# Fitting a nanobody to a Kitasatospora EsaB/YukD protein

An exposed β-strand offers backbone groups for hydrogen bonding, while the greasy side chains around it need nonpolar cover. A binder has to reconcile both kinds of chemistry at this site on an EsaB/YukD family protein from an unclassified Kitasatospora, where a strand lies near a helix and an N-terminal loop.

The target sequence: MAILTAVPAGHDVCSLTVVGPHGLVDLAAPVTVPVAGLLATFLRYVGGPDATDGDWVLRRLGGAVLDPDGTPMSLGLHDGDVLHALPAALL

The starting nanobody: QLQLVESGGGLVQAGGSMRLSCAASGFIDAISEGWHRQAPGKQRELVAKIQGDLTEYDDSVKGRFTISRDNTKNTVYLQMNSLKVEDTAVYYCAAGIDENGITISYWGQGTQVTVSS

Backbone model:
């Protein structure tokens, strides 16, 4: 994974890959940013033509939907974890 | 949807030159742009990065490759001179974005560069 910008000093950061139907991004997010914030960021850049259609969720492969108010810290996410973004309607 | 589209790749003889282009479609407020490459069987590696007026290059390409940005066309270029067979790889354009404390690395689809001896 290659992060093109400097990671902010003095903050615990979690490096994640978010994969959706139309692409993926690598994120380096503070461990306090909620899943809802990670989703909003993902949808802005790789959500595709249906990014505004209904609600979206994040989950680990084969896992339960992550709580939108959960954070990398509270959910126990680790560097290198891969999360999948999909419209809630597809569940 | 943001797309980064690479172009300019292809086949070139060793010692030759080639210019890659990376055009962004859609709105992007990137704080840095760069080129990475991945040779068969190897991990993707940084080739060149531009952030504001600052440039950074992998040691293997210094003096041969030049990254530049044309803000009026929202396009980043990689000028590759004195090409070597070991420069053969898929070249990926990347953009770095900082939004709400989150650092995002977004990638293009890649363009093949093949250097023949």
């Amino acid at each position: 994974m290659a992060i093109l910008t400097a990671v902010p000093a003095g903050h615990d950061v979690c490096s994640l890959t978010v994969v959706g139907p139309h692409g993926l991004v690598d994120l380096a997010a503070p461990v306090t940013v909620p899943v809802a914030g990670l989703l909003a960021t993902f949808l802005r850049y790789v959500g595709g033509p249906d990014a505004t259609d209904g609600d979206w969720v994040l989950r680990r492969l084969g896992g339960a939907v992550l709580d939108p108010d959960g954070t990398p810290m509270s959910l126990g996410l680790h560097d290198g974890d891969v999360l999948h973004a999909l419209p809630a309607a597809l569940l | 949807q943001l797309q980064l589209v690479e172009s300019g790749g292809g086949l070139v003889q060793a010692g030759g030159s080639m210019r890659l282009s990376c055009a962004a479609s859609g709105f992007i407020d990137a704080i840095s742009e760069g080129w990475h490459r991945q040779a068969p069987g190897k991990q993707r590696e940084l080739v060149a990065k531009i952030q504001g007026d600052l440039t950074e290059y992998d040691d293997s390409v210094k003096g041969r490759f030049t990254i530049s940005r044309d803000n009026t066309k929202n396009t980043v270029y990689l000028q590759m001179n004195s090409l070597k067979v070991e420069d053969t790889a898929v070249y990926y354009c990347a953009a770095g974005i900082d939004e709400n404390g989150i650092t995002i690395s977004y990638w293009g689809q890649g363009t093949q560069v093949t250097v023949s001896s």

The structures and outcomes here all come from a computational model, so they are plausible predictions that no experiment has checked. Numbering runs sequentially along each chain, with no antibody scheme. Each variant is built on the baseline, the best design so far.

## I102N

Problem: Binder I102, in the CDR3 loop, rests against target L27, A29, V33 and T41. What happens with asparagine here?

Solution: The variant is far inferior by the score and is dropped. The model cannot place it confidently, probably because a polar amide is costly to bury among mostly nonpolar neighbours.

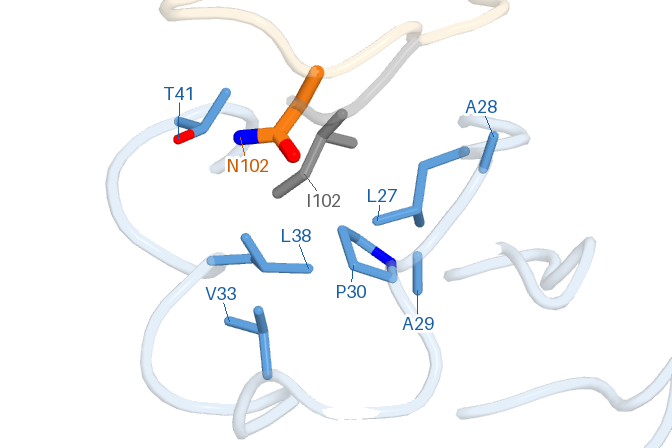
I102N near target L27, A29, V33 and T41, with the old side chain gray, the new one orange and target residues blue. Each close-up shows one of several predicted models, with close polar atoms joined by dashes; only those that persist from model to model count as bonds in the text.

## A95F

Problem: In CDR3, binder A95 only grazes target L4. How does the much larger phenylalanine fare?

Solution: Predicted binding is about the same, and the baseline stays. F95 still only brushes L4, although binder S32 now leans on that leucine. The ring apparently finds little surface to cover.

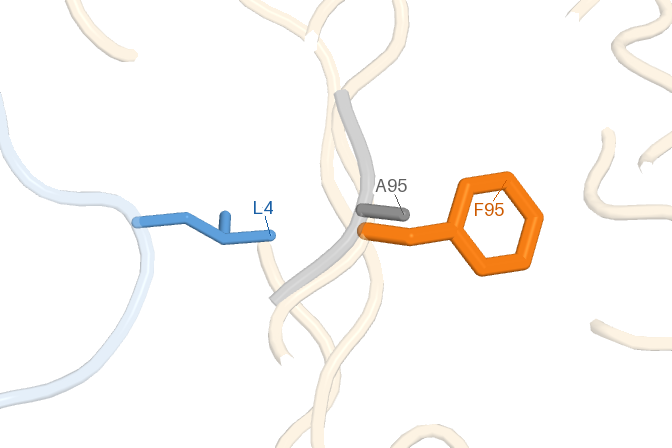
A95F beside target L4.

## I104W

Problem: Binder I104, in CDR3, touches V25 and L27 on the target's strand and T41 on its helix. What does tryptophan do?

Solution: It is predicted to diminish binding sharply, so isoleucine stays. No reliable complex emerges, which suggests that the double ring is too large for the space between strand and helix.

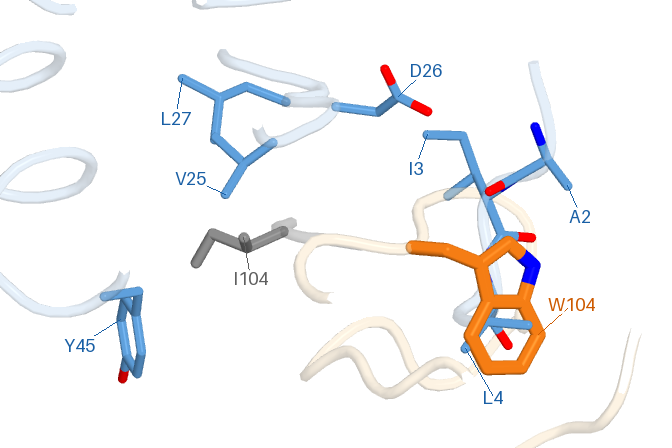
I104W laid onto the earlier design's pose, near target V25, L27 and Y45.

## S32K

Problem: In CDR1, binder S32 lightly touches L4 and T5 of the target's N-terminal loop. Does a long, positive lysine change anything?

Solution: The score hardly moves, and the swap is not kept. K32 has no lasting contact with the target, and this stretch of loop offers no acidic side chain to attract it.

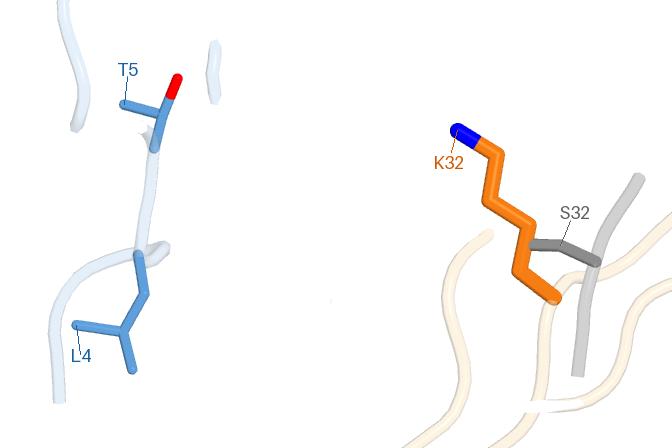
S32K with target L4 and T5.

## F27E

Problem: Binder F27, in CDR1, just reaches target R44. What comes of putting a negative glutamate there?

Solution: Predicted binding is essentially unchanged, so the baseline stands. E27 forms no steady target contact, let alone a salt bridge. Nearby opposite charges need not pair, since water competes for both.

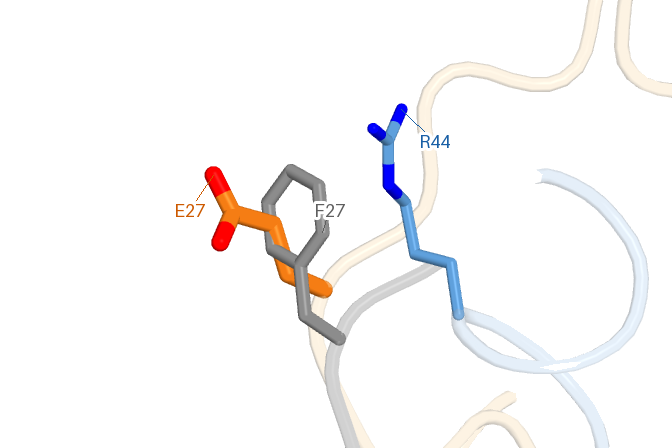
F27E with target R44.

## F27Y and S105T

Problem: Binder F27 skims target R44, while S105 in CDR3 shares a backbone hydrogen bond with target D26. What if they become tyrosine and threonine, respectively?

Solution: The pair is superior by the score and becomes the baseline. Y27 has no stable target contact, T105 keeps the backbone bond, and binder Y106 gains contact with target Y45. Threonine's β-branched side chain favors an extended backbone and may steady the strand pairing, but this variant cannot separate the two swaps.

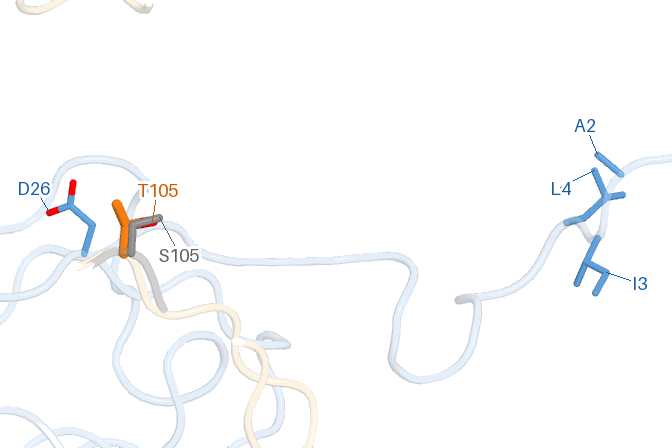
S105T with target A2, I3, L4 and D26.

## T105A

Problem: Binder T105 bonds to target D26 through its backbone. How does alanine compare?

Solution: The swap is predicted to diminish binding, so threonine remains. A105 keeps the bond and touches target I3, but the pose shifts. Binder I97 loses target Y45, binder Y106 loses target V25, and binder Q1 loses its hydrogen bond to the target's G48 backbone. Threonine seems to help position the wider interface.

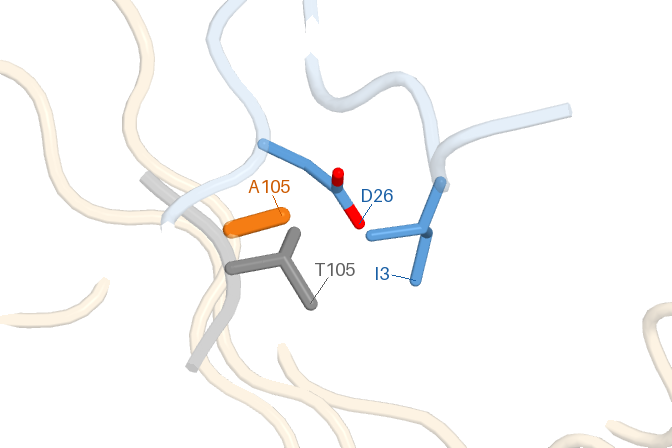
T105A with target I3 and D26.

## E99A and T103F

Problem: In CDR3, binder E99 forms a salt bridge with target R44 and both touches and hydrogen-bonds to Y45. Binder T103 pairs with the backbone of target A28. What do alanine at 99 and phenylalanine at 103 do together?

Solution: The variant is level with the baseline by the score and is not adopted. A99 still touches Y45 but loses the polar bonds. F103 keeps the backbone pairing and reaches target T5, V7 and P8. A gain may offset a loss, or both effects may be small.

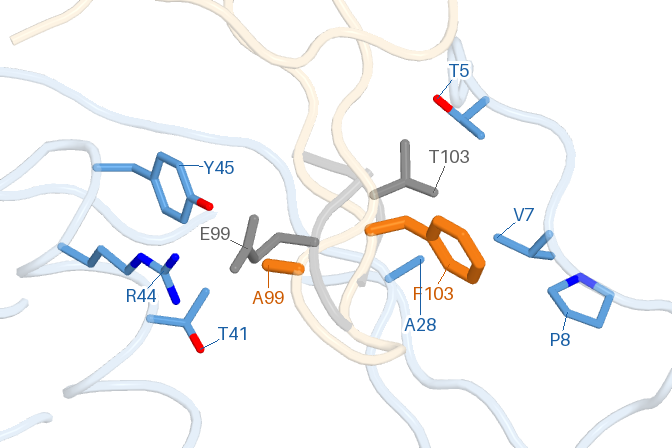
T103F and E99A with target T5, V7, P8, R44 and Y45.

## E99P and T103F

Problem: Binder E99 again starts out bonded to target R44 and Y45, and binder T103 to target A28. What if proline at 99 accompanies phenylalanine at 103?

Solution: This combination is inferior by the score and is discarded. Its placement is uncertain. Only position 99 differs from the previous variant, which points to proline, whose rigid ring and missing backbone NH may distort the loop.

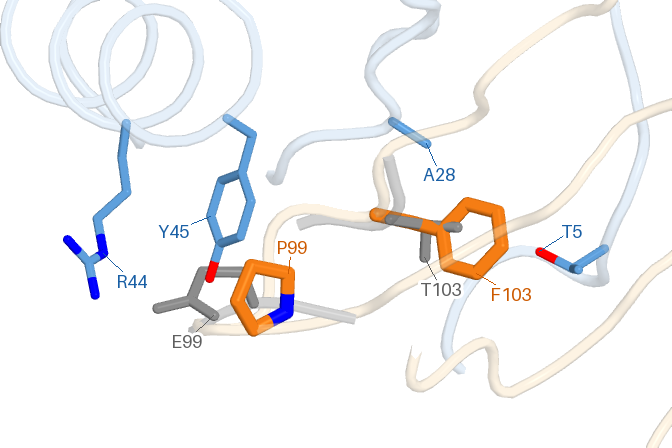
T103F and E99P with target T5, A28, R44 and Y45.

## G101V

Problem: Binder G101, in CDR3, makes glancing contact with target A28 and P30. What follows from giving it a valine side chain?

Solution: Modelled binding holds about steady, and glycine stays. V101 settles against P30, and binder E99 picks up target T41. These added contacts bring no clear benefit, perhaps because they bury little surface.

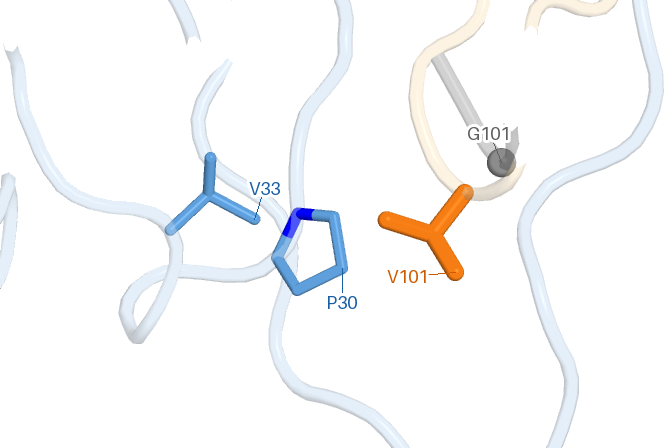
G101V near target P30 and V33.

## I104L

Problem: In this baseline, binder I104 nestles among target V25, L27, T41 and Y45. How does its isomer leucine fare?

Solution: The two are comparable by the score, so the baseline is unchanged. L104 keeps V25, L27 and Y45 but lets go of T41, which binder E99 now touches. Binder Y106 loses Y45. The site appears to tolerate different branching at the same volume.

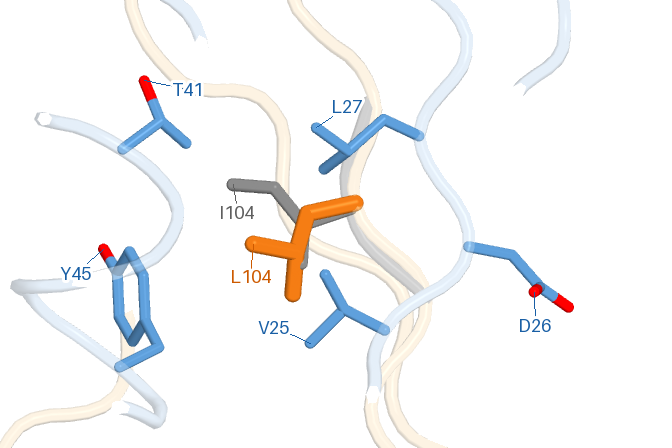
I104L among target V25, L27, T41 and Y45.

## I104W on the F27Y/S105T baseline

Problem: Binder I104 now has threonine as its neighbour and touches target Y45 as well as V25, L27 and T41. What does tryptophan do in this setting?

Solution: Once more the variant is far inferior by the score and is set aside. It has no dependable docked position, so the carried swaps apparently make no room for the ring.

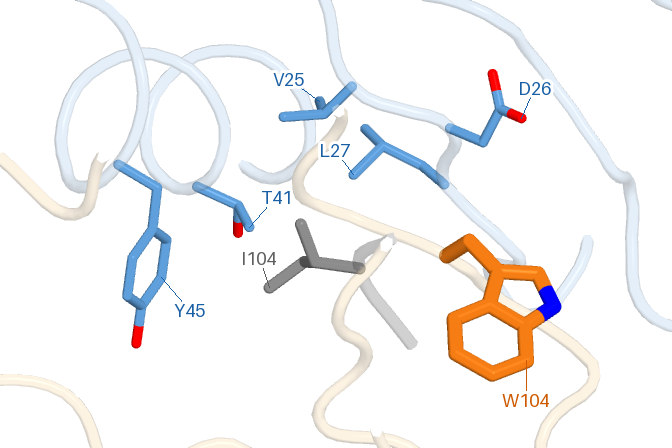
I104W laid onto the earlier design's pose, with target V25, L27, T41 and Y45.

## I104F and T105M

Problem: Binder I104 contacts target V25, L27, T41 and Y45, and binder T105 pairs with target D26. What happens with phenylalanine at 104 and methionine at 105?

Solution: Together they are predicted to diminish binding greatly, and neither is kept. The model settles on no convincing arrangement. The ring may crowd the site, and methionine lacks threonine's β-branching, so either or both could be responsible.

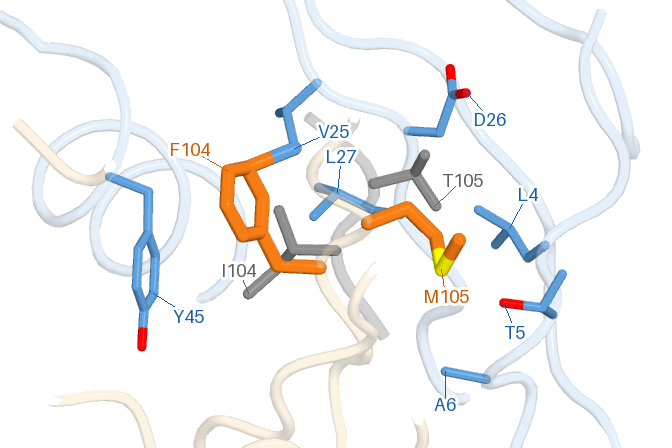
I104F and T105M with target L4, V25, D26, L27 and Y45.

## I104H

Problem: Histidine has a smaller, more polar ring. How does it do in place of binder I104, against target V25, L27, T41 and Y45?

Solution: By the score it is far inferior, and isoleucine is retained. The binding pose is unresolved. With leucine tolerated and every ring-bearing variant at 104 faring badly, the site probably needs an aliphatic shape, and histidine's polarity may add to the cost.

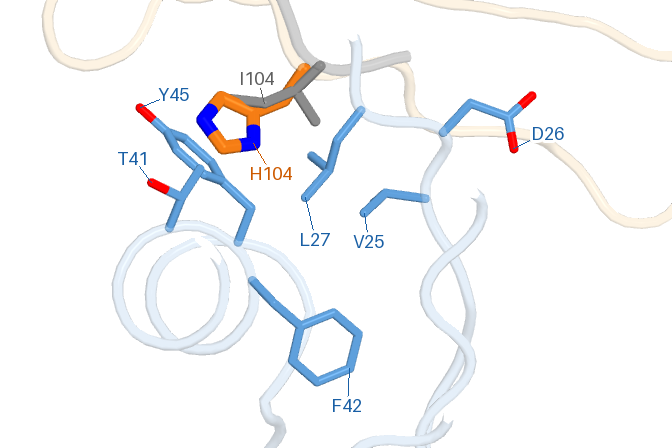
I104H laid onto the earlier design's pose, near target V25, L27, T41, F42 and Y45.

## E99A

Problem: Binder E99 makes a salt bridge to target R44 and a hydrogen bond to Y45. What does alanine do on its own?

Solution: Predicted binding barely changes, and the baseline keeps glutamate. A99 still lies against Y45, but both polar bonds disappear, as does the bond from binder Q1 to target G48. Such bonds may do little more than repay the cost of displacing water.

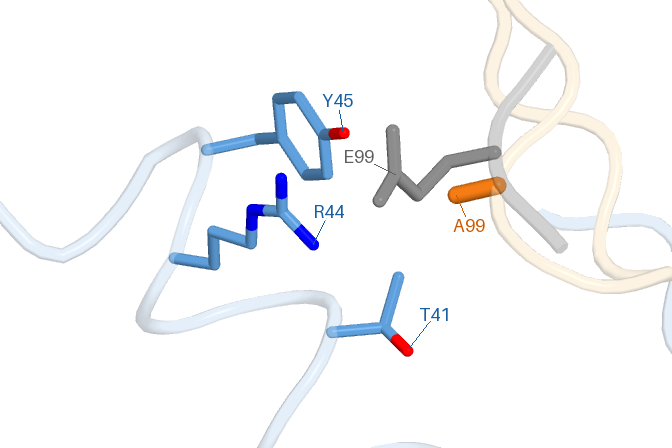
E99A with target T41, R44 and Y45.

## I97F

Problem: Binder I97, in CDR3, leans on Y45 of the target's helix. What is the effect of phenylalanine?

Solution: The swap is predicted to boost binding and joins the baseline. F97 touches the same tyrosine, while binder Y106 loses contact with target V25. No new partner explains the gain, but a flat aromatic ring may fit against Y45 better than isoleucine does.

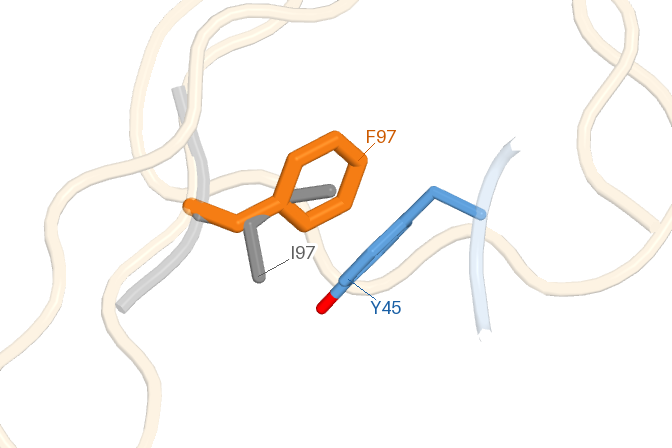
I97F beside target Y45.

## I102A and T105K

Problem: Binder I102 covers target L27, A29 and T41, while binder T105 bonds to the backbone of target D26. How do alanine at 102 and lysine at 105 fare?

Solution: The variant is far inferior by the score, leaving the baseline as it is. No trustworthy pose is found. Alanine removes most of a hydrophobic side chain and lysine gives up β-branching. Earlier variants show that both positions are sensitive, so neither swap can be singled out.

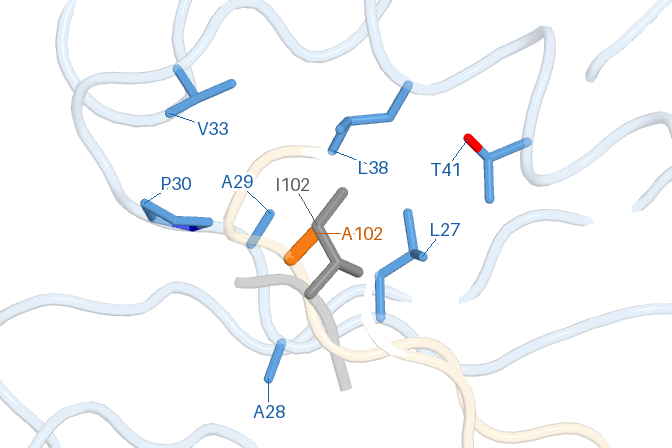
I102A with target L27, A29, V33 and T41.

## T103F

Problem: Binder T103 pairs with the backbone of target A28. What does phenylalanine do as a lone swap, with binder E99 and F97 in place?

Solution: It is superior by the score and is carried forward. F103 preserves the backbone bond and lies against target T5, V7 and P8. Binder S32 gains a hydrogen bond to T5, and binder H36 and E99 gain contact with target L4 and T41, respectively. Binder W107 stops packing against target L24 and D26.

Covering the N-terminal loop probably supplies the gain. The same ring brings no net benefit alongside E99A on the earlier baseline, so its value may depend on context.

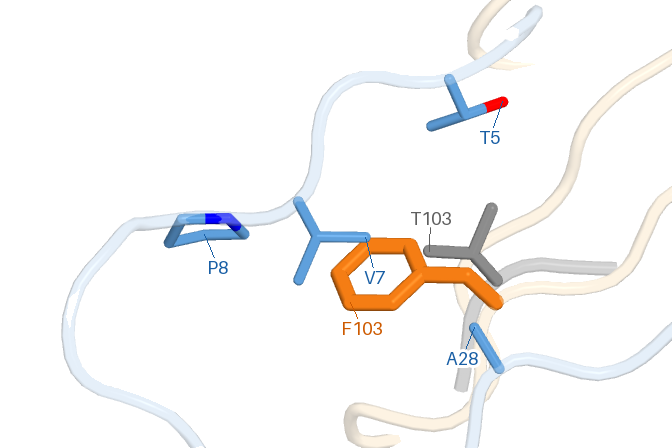
T103F with target T5, V7, P8 and A28.

## F27Y, I97F, T103F and S105T together

The best design carries these four swaps. It is far superior to the starting nanobody by the score, though confidence in its predicted interface is only moderate.

Its sequence: QLQLVESGGGLVQAGGSMRLSCAASGYIDAISEGWHRQAPGKQRELVAKIQGDLTEYDDSVKGRFTISRDNTKNTVYLQMNSLKVEDTAVYYCAAGFDENGIFITYWGQGTQVTVSS

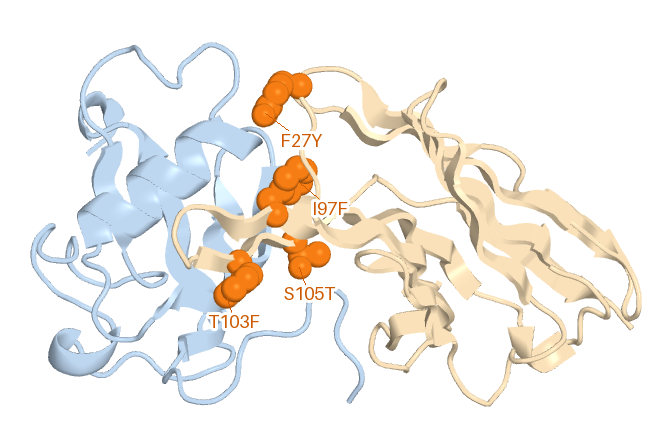
The whole final complex, with the target pale blue, the binder pale orange and the side chains changed from the start as orange spheres.

## What this target wants from a binder

The predictions favor a CDR3 that runs along the target's strand, with the backbones of binder positions 103 and 105 bonded to target A28 and D26. Threonine is the preferred residue among those tried at 105, probably because it supports that extended shape.

Binder positions 102 and 104 appear to anchor the interface between strand and helix, and the predictions favor medium-sized aliphatic side chains there: isoleucine at 102, and isoleucine or leucine at 104. Aromatic rings are favored on the flanks, with phenylalanine at 97 against target Y45 and at 103 against target T5, V7 and P8.

The model argues against a polar residue at 102, rings at 104, alanine at 105 and proline at 99, and it makes shrinking 102 look risky. It is largely indifferent to the charges tried at binder 27 and 32, to extra bulk at 95 and 101, and to losing the salt bridge at 99 alone. Predicted binding here seems to depend most on backbone pairing and well-fitted nonpolar side chains.